# Designing a nanobody against a Rieske domain protein

An arginine sat on a strand in this site on a Rieske domain-containing protein, its positive charge among small hydrophobic side chains and loops carrying a proline and a histidine. The binder was a nanobody of 112 residues.

The target, which may be one domain of the full protein: MSGRYRLTSVETVENEGTWLFTVRDERDEDVEVLLVPCEDDEGGAVEAWVNSCTHEAQPLYREGVGAAVREGAVVCPKHGSMFDTCSGYCDNGPAAETTLPSVEISVEDGQVYLTDGDVRFLRAGPSEDDDDDDGPSSTSHLRL

The starting nanobody: EVQLVESGGGLVQAGGSLRLSCVASGITIEDDIMAWYRQPPGNERDWVATIVDEKTFYADSVKGRFTVSRDNAKNTLYLQMNSLEPEDTATYYCWDYENQIWGQGTLVTVSS

Computed backbone of the complex, before any changes:
């Protein structure tokens, strides 16, 4: 059974410029994901890209600052590689000819949903706000 | 002719402060993506800080100690360096991402 999780609205992503959330992947690692607006003739209004420059894993979005977006591209601040907001593709700088990893999302009725079966939503915002410690915190094993 | 010229380097004691300047000519930097890099002796050029519009980004090694800013009226990019450490010793370069040009560099030496 496929499920989906409502992340936020398209309007929120457009108003904030970028919107960060955290998921847990199949290896039980926290992964930050950045929503960005995309004006695409093929119908995408928002895309989801992993918050890590492909060159040196430099964060694209920084808490308190956000991400730098210039002319339809997310700018890696370290070396100036620019990743197209719609495709995630970079054609310049040290990250040239690479594409940002993504998670699967869908947009319906102005709402953005996480639909990727290989990850589990943890929280809006950065990975440094961890889950509750009440349970057995060292046991990682289930993909969700 | 488009040029970036760094200045303000010198010898400083550990714990001290310096402010570097990068003056641009032949271009207006107001809307440019600009950065500071440094090259320690015998090493590769490393990223220090970037400014995009009003957002500033820093390498982990300098976060909290260095501040990048610009003065559009003077067409100048600044790097304020506080709490300097011997490992901050390097030639510091200014970079304009849009024009793909480097400055000539200014040497900072931090002594113990």
């Amino acid at each position: 059974m496929s499920g989906r999780y409502r992340l936020t609205s398209v309007e929120t992503v457009e108003n904030e410029g970028t919107w960060l959330f955290t998921v847990r992947d199949e290896r039980d690692e926290d992964v930050e994901v950045l929503l960005v607006p995309c004006e695409d003739d093929e119908g995408g209004a928002v895309e989801a890209w992993v918050n890590s420059c492909t060159h040196e894993a430099q964060p694209l979005y920084r808490e308190g600052v956000g991400a730098a977006v210039r002319e339809g591209a997310v700018v890696c601040p370290k070396h100036g590689s620019m990743f197209d907001t719609c495709s995630g593709y970079c054609d310049n700088g040290p990250a040239a000819e690479t594409t940002l990893p993504s998670v699967e999302i869908s947009v319906e009725d102005g709402q953005v949903y996480l639909t990727d079966g290989d990850v589990r939503f943890l929280r809006a915002g950065p990975s440094e706000d961890d889950d509750d410690d009440d349970g057995p915190s060292s046991t990682s094993h289930l993909r969700l | 002719e488009v040029q970036l010229v760094e200045s303000g380097g010198g010898l400083v004691q550990a714990g001290g402060s310096l402010r570097l300047s990068c003056v641009a000519s032949g271009i207006t930097i107001e809307d440019d993506i600009m950065a500071w890099y440094r090259q320690p002796p015998g090493n590769e050029r490393d990223w220090v800080a970037t400014i995009v519009d009003e957002k500033t980004f820093y390498a982990d090694s300098v976060k909290g100690r260095f501040t990048v800013s610009r003065d559009n009226a003077k067409n100048t990019l600044y790097l304020q360096m506080n709490s300097l450490e011997p490992e901050d010793t390097a030639t510091y370069y200014c970079w304009d991402y849009e024009n793909q040009i480097w400055g000539q560099g200014t040497l900072v030496t931090v002594s113990s």

Every structure, gain and loss described here was a computational estimate, not a measurement. Residues are numbered sequentially along each chain, not by an antibody scheme.

In the starting model, the binder's Asp53 and Glu98 formed salt bridges with the target's Arg70, while its Trp47, Thr50 and Phe57 gathered around the target's Pro77. A script made each set of edits on the baseline, meaning the best design so far. Edited residues always belong to the binder.

1. The binder with Thr50Leu/Tyr58Trp was expected to bind far less avidly than the baseline. In CDR2, Thr50 had rested against the target's Pro77 and hydrogen-bonded to its backbone, while Tyr58 only grazed the target's Arg62. The new design could not be placed reliably. Leucine has no hydroxyl to make that bond, a plausible cause, though the bulkier tryptophan may have contributed.

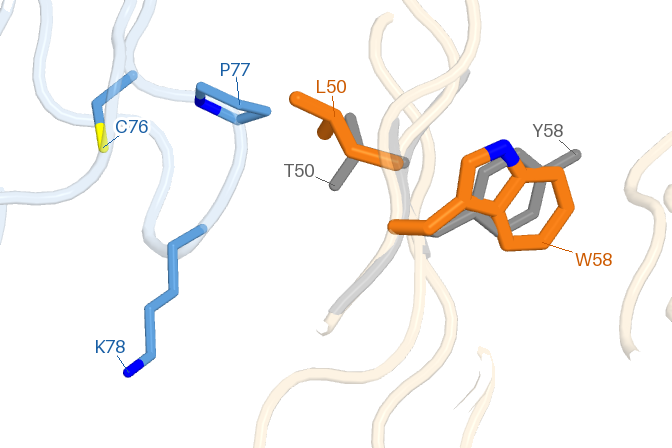
Thr50Leu/Tyr58Trp laid onto the baseline pose near the target's Cys76, Pro77 and Lys78, with old side chains gray, new ones orange and target residues blue. Throughout, dashed lines are the polar contacts of just the one model drawn; a bond that most other predictions lack is treated as absent in the text.

2. Modeling suggested that, upon Asp31Ser/Phe57Tyr, the binder lost much of its affinity. Asp31 in CDR1 had made a backbone hydrogen bond to the target's Arg70, and Phe57 in CDR2 had nestled among the target's Arg62, Val65, Ala68 and Pro77. No dependable complex emerged. Serine could in principle keep a backbone bond, so suspicion fell on tyrosine's extra hydroxyl in a largely nonpolar spot.

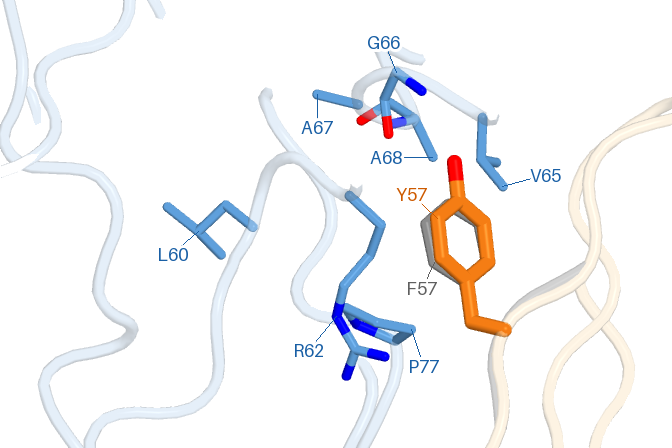
Phe57Tyr overlaid on the baseline pose among the target's Arg62, Val65, Ala68 and Pro77.

3. The Asp31Tyr/Val52Thr/Asp53Trp change seemed to hurt predicted binding badly. Asp31 and Asp53 had both engaged the target's Arg70, and Val52 had lain against its Ala68. The edits swapped the two acids for large rings, ruling out Asp53's salt bridge, and put a polar group at a hydrophobic contact. Any of these could explain why the model found no convincing arrangement.

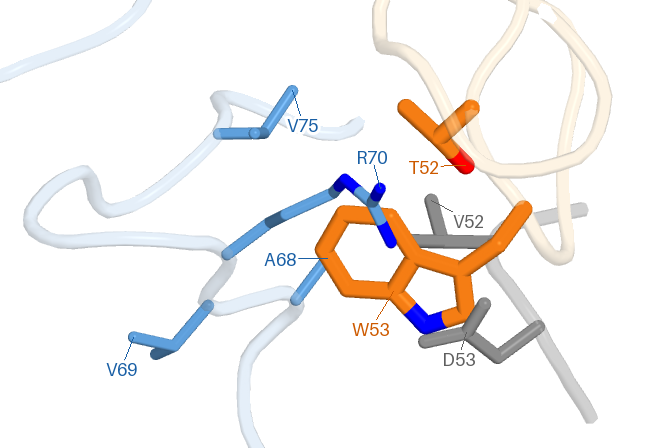
Val52Thr and Asp53Trp beside the target's Ala68, Arg70 and Val75.

4. With Thr56Ile, the binder was predicted to hold the target more avidly than the baseline. This CDR2 position only brushed the target's Val65, before and after, so the contacts did not explain the gain. Isoleucine kept threonine's branched shape while shedding its hydroxyl, which perhaps suited the loop. The edit was carried forward.

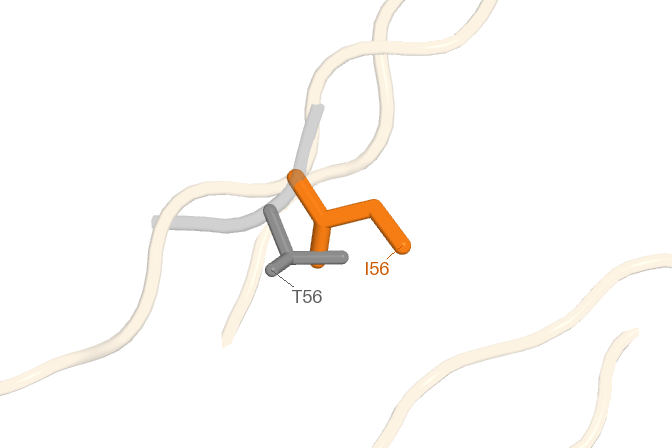
Thr56Ile, with no target residue close enough to be drawn.

5. Upon Asp31Tyr/Ile33Gln/Phe57Tyr, modeled affinity fell steeply. Ile33 in CDR1 had leaned on the target's Arg70 and Val75, Asp31 had bonded to Arg70 through the backbone, and Phe57 had covered the patch between the target's Val65 and Pro77. The resulting pose was too uncertain to read. Glutamine and Tyr57 both brought polarity to nonpolar contacts, but their effects could not be separated from that of Tyr31.

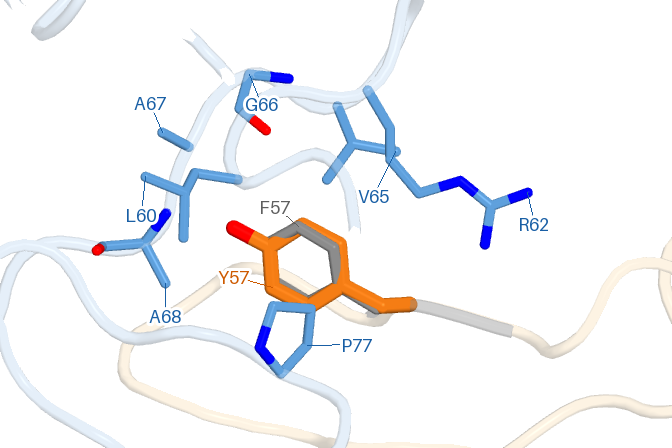
Phe57Tyr placed on the baseline pose, with the target's Arg62, Val65, Ala67, Ala68 and Pro77.

6. The Asp31Trp/Val52Met/Glu98Gln change appeared very damaging to computed binding. Glutamine removed the charge behind the salt bridge from Glu98, in CDR3, to the target's Arg70. Tryptophan added bulk where Asp31 had met the same arginine, and methionine lengthened the side chain facing the target's Ala68. Crowding was one possibility, but without a trustworthy pose no single edit could be blamed.

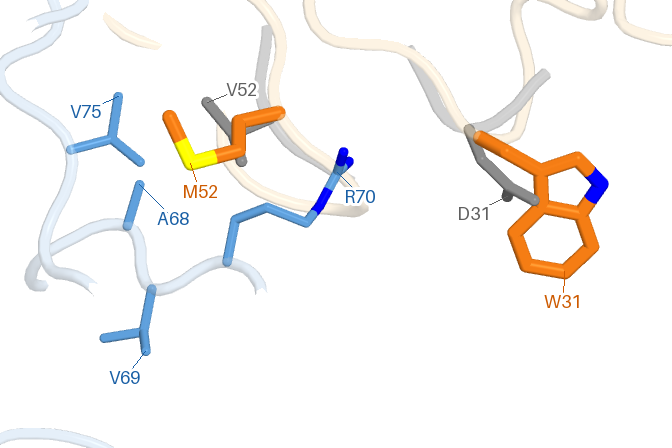
Asp31Trp and Val52Met superimposed on the baseline pose near the target's Ala68, Arg70 and Val75.

7. The binder carrying Lys55Arg/Phe57Met was expected to bind much more weakly than the baseline. Lys55 in CDR2 had lain along the target's Val65 and hydrogen-bonded to the backbone of its Ala67, next to the surface under Phe57. The model settled on no clear binding mode. Arginine kept the charge and methionine the hydrophobicity, suggesting that shape mattered at one or both positions.

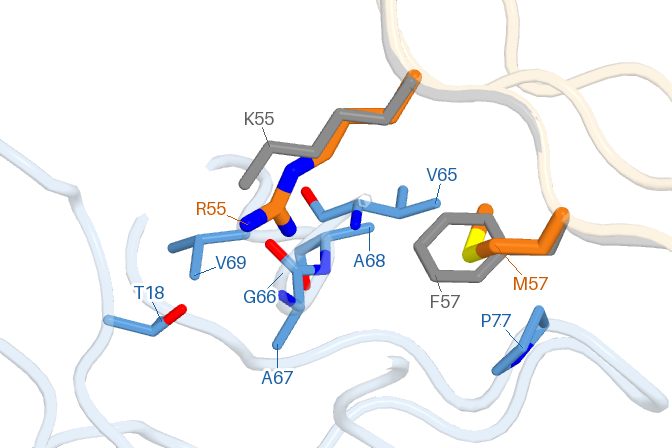
Lys55Arg/Phe57Met laid onto the baseline pose by the target's Val65, Ala67, Ala68 and Pro77.

8. Modeling suggested that Asp31Asn/Val52Ile/Tyr97Ile gained the binder affinity. Asn31 kept the backbone bond to the target's Arg70. Where valine had reached only the target's Ala68, Ile52 also touched Val75 and Pro77. In CDR3, Ile97 still lay against the target's Gly80 but gave up tyrosine's contact with Met82 and its hydrogen bonds to Asn92 and the Gly80 backbone. Fuller packing at position 52 was a likely benefit, though no edit was tested alone. All three joined the baseline.

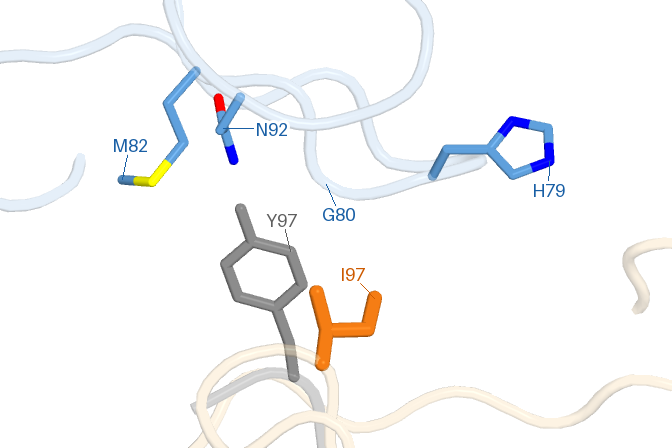
Tyr97Ile next to the target's His79, Gly80, Met82 and Asn92.

9. The Asp32Glu/Glu98Leu change seemed to help predicted binding. Position 32 in CDR1 stayed at the fringe of the target's Arg70. Leu98 abandoned the salt bridge to that arginine and settled against the target's Met82, while the binder's Ile97 lost touch with Gly80. An exposed salt bridge competes with water, so a hydrophobic contact may have been a good trade, although Glu32 could share the credit. Both edits were kept.

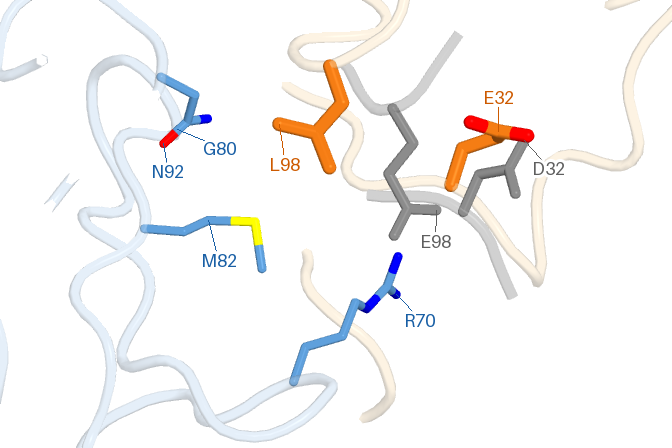
Asp32Glu/Glu98Leu with the target's Arg70, Gly80, Met82 and Asn92.

10. The binder with Ile52Leu was predicted to bind far less avidly than the baseline. Leucine touched the target's Ala68 and Val75 just as isoleucine had, so its own contacts did not account for the drop. Elsewhere, the binder's Lys55 lost a hydrogen bond to the target's Val65 backbone, its Ile97 moved from His79 to Gly80, and its Ile33 picked up Val75. Moving the side chain's branch point may have subtly reseated the interface.

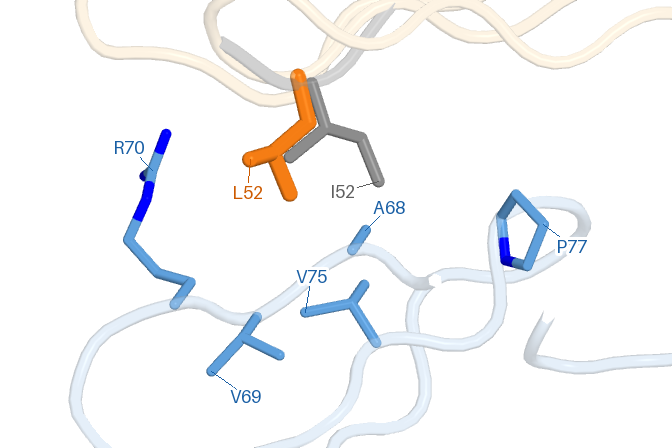
Ile52Leu facing the target's Ala68, Val75 and Pro77.

11. Upon Ile52Asp/Ile97Leu, the binder lost a great deal of modeled affinity. Asp52 gained a salt bridge to the target's Arg70 and kept Ala68, but let go of Val75. Leu97 touched the target's Gly80 instead of His79. The binder's framework residue Tyr37 also lost its hydrogen bond to His79, and Lys55 lost its bond to the Val65 backbone. The new charge pair apparently could not repay these losses, or the cost of stripping water from an acid.

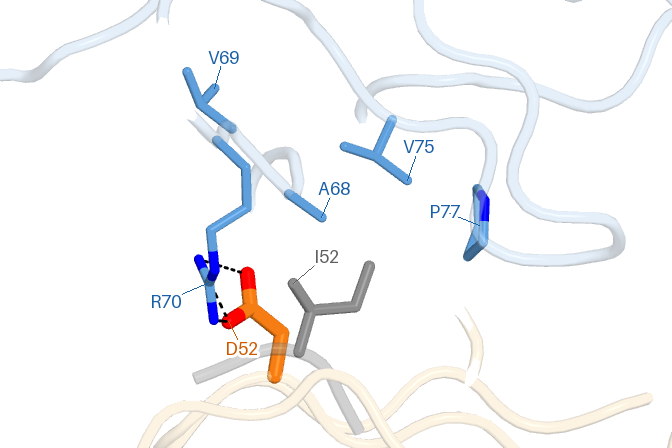
Ile52Asp near the target's Ala68, Arg70 and Val75.

12. The Ile97Tyr change, a return to the starting residue, appeared to hurt computed binding severely. Tyrosine kept isoleucine's contact with the target's His79, added Gly80 and hydrogen-bonded to the Pro77 backbone. However, the bond between the binder's Tyr37 and His79 disappeared. The larger ring may have disturbed that pairing, outweighing its own extra contacts in this baseline.

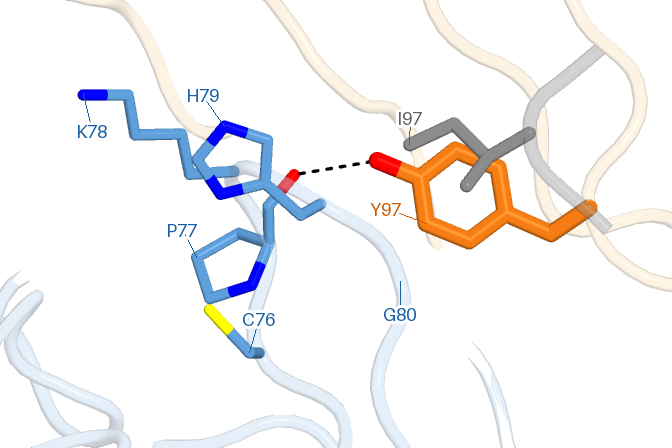
Ile97Tyr alongside the target's Pro77, His79 and Gly80.

13. With Phe57Ile/Leu98Ser, the binder was expected to hold on far less tightly than the baseline. Ile57 kept the target's Arg62, Val65 and Pro77 but no longer reached Ala67 or Ala68, and Ser98 merely skimmed Arg70 and Met82. The nanobody shifted, its Trp47 leaving Arg62 and Pro77 and its Tyr37 losing the His79 bond. Both smaller side chains probably left hydrophobic surface poorly covered.

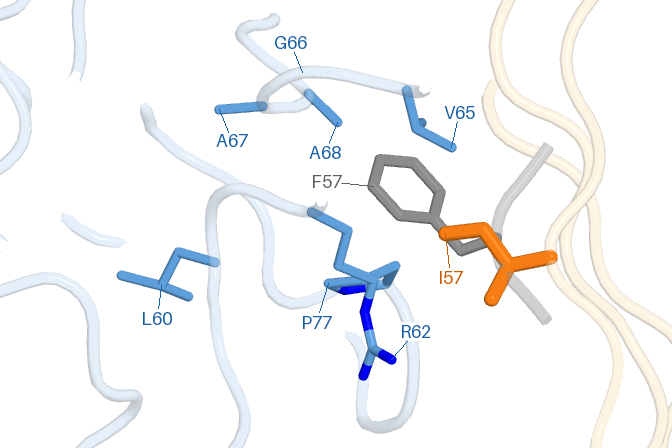
Phe57Ile among the target's Arg62, Val65, Ala67, Ala68 and Pro77.

14. Modeling pointed to a large loss of affinity upon Ile52Val/Phe57Glu. Ile52 had covered the target's Ala68 and Val75, and Phe57 the neighboring patch, but the new design yielded no credible complex. Valine had been workable in earlier baselines, so the likelier cause was a charged glutamate replacing the ring, even with the target's Arg62 nearby.

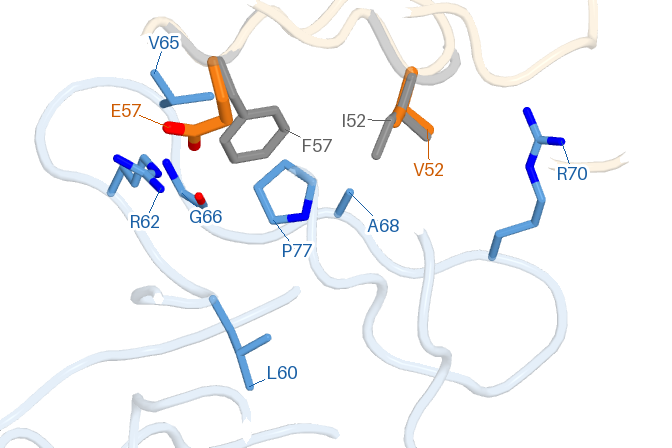
Ile52Val/Phe57Glu overlaid on the baseline pose near the target's Arg62, Val65, Ala68 and Pro77.

15. The Ile52Leu/Asp53Asn/Phe57Ile change seemed to set predicted binding far back. Asn53 traded the salt bridge for hydrogen bonds to the target's Arg70 and the Val65 and Ala67 backbone. Leu52 left Val75 for Val65 and Pro77 while keeping Ala68, and Ile57 again missed both alanines. The binder moved, breaking the bonds from its Asn31 to Arg70 and its Tyr37 to His79. Since Ile52Leu alone had been costly, the price of neutralizing Asp53 remained unknown.

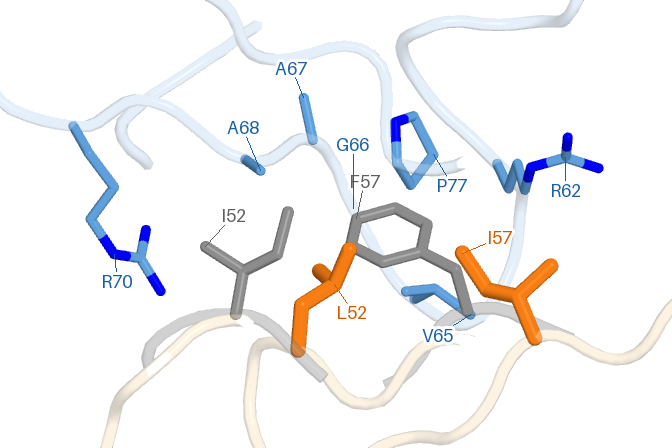
Ile52Leu and Phe57Ile with the target's Val65, Ala68, Arg70 and Pro77.

The best design overall was the ninth, carrying Asp31Asn/Asp32Glu/Val52Ile/Thr56Ile/Tyr97Ile/Glu98Leu. It was predicted to bind far better than the start, with a confidently modeled interface.

Its sequence: EVQLVESGGGLVQAGGSLRLSCVASGITIENEIMAWYRQPPGNERDWVATIIDEKIFYADSVKGRFTVSRDNAKNTLYLQMNSLEPEDTATYYCWDILNQIWGQGTLVTVSS

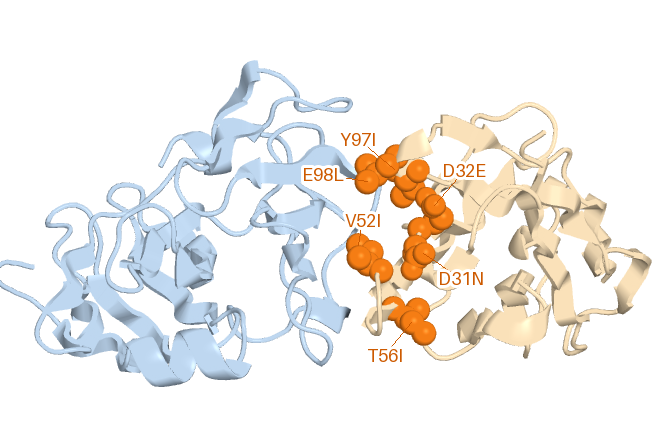
The final complex, with the target pale blue, the binder pale orange and the side chains that differ from the start as orange spheres.

What did this target want? The predictions favored closely fitted hydrophobic side chains: the binder's Phe57 across the target's Val65, Ala67, Ala68 and Pro77, Ile52 against Ala68 and Val75, Ile97 on His79, and Leu98 on Met82. Isoleucine was also preferred to threonine at the binder's peripheral position 56.

Polar anchors surrounded this packing. The binder's Asp53 paired with the target's Arg70, supported by Ile33 and a backbone bond from Asn31. Its Thr50 and Lys55 bonded to the target's backbone, while its framework Tyr37 and Trp47 held the loop from Pro77 to His79.

The predictions argued most directly against leucine at binder position 52 and tyrosine at 97. Replacing Phe57, or putting a large ring at 31, always accompanied a steep predicted loss, though only in combination with other edits. Overall, the models favored a snug fit that preserved these anchors over added bulk or an extra salt bridge.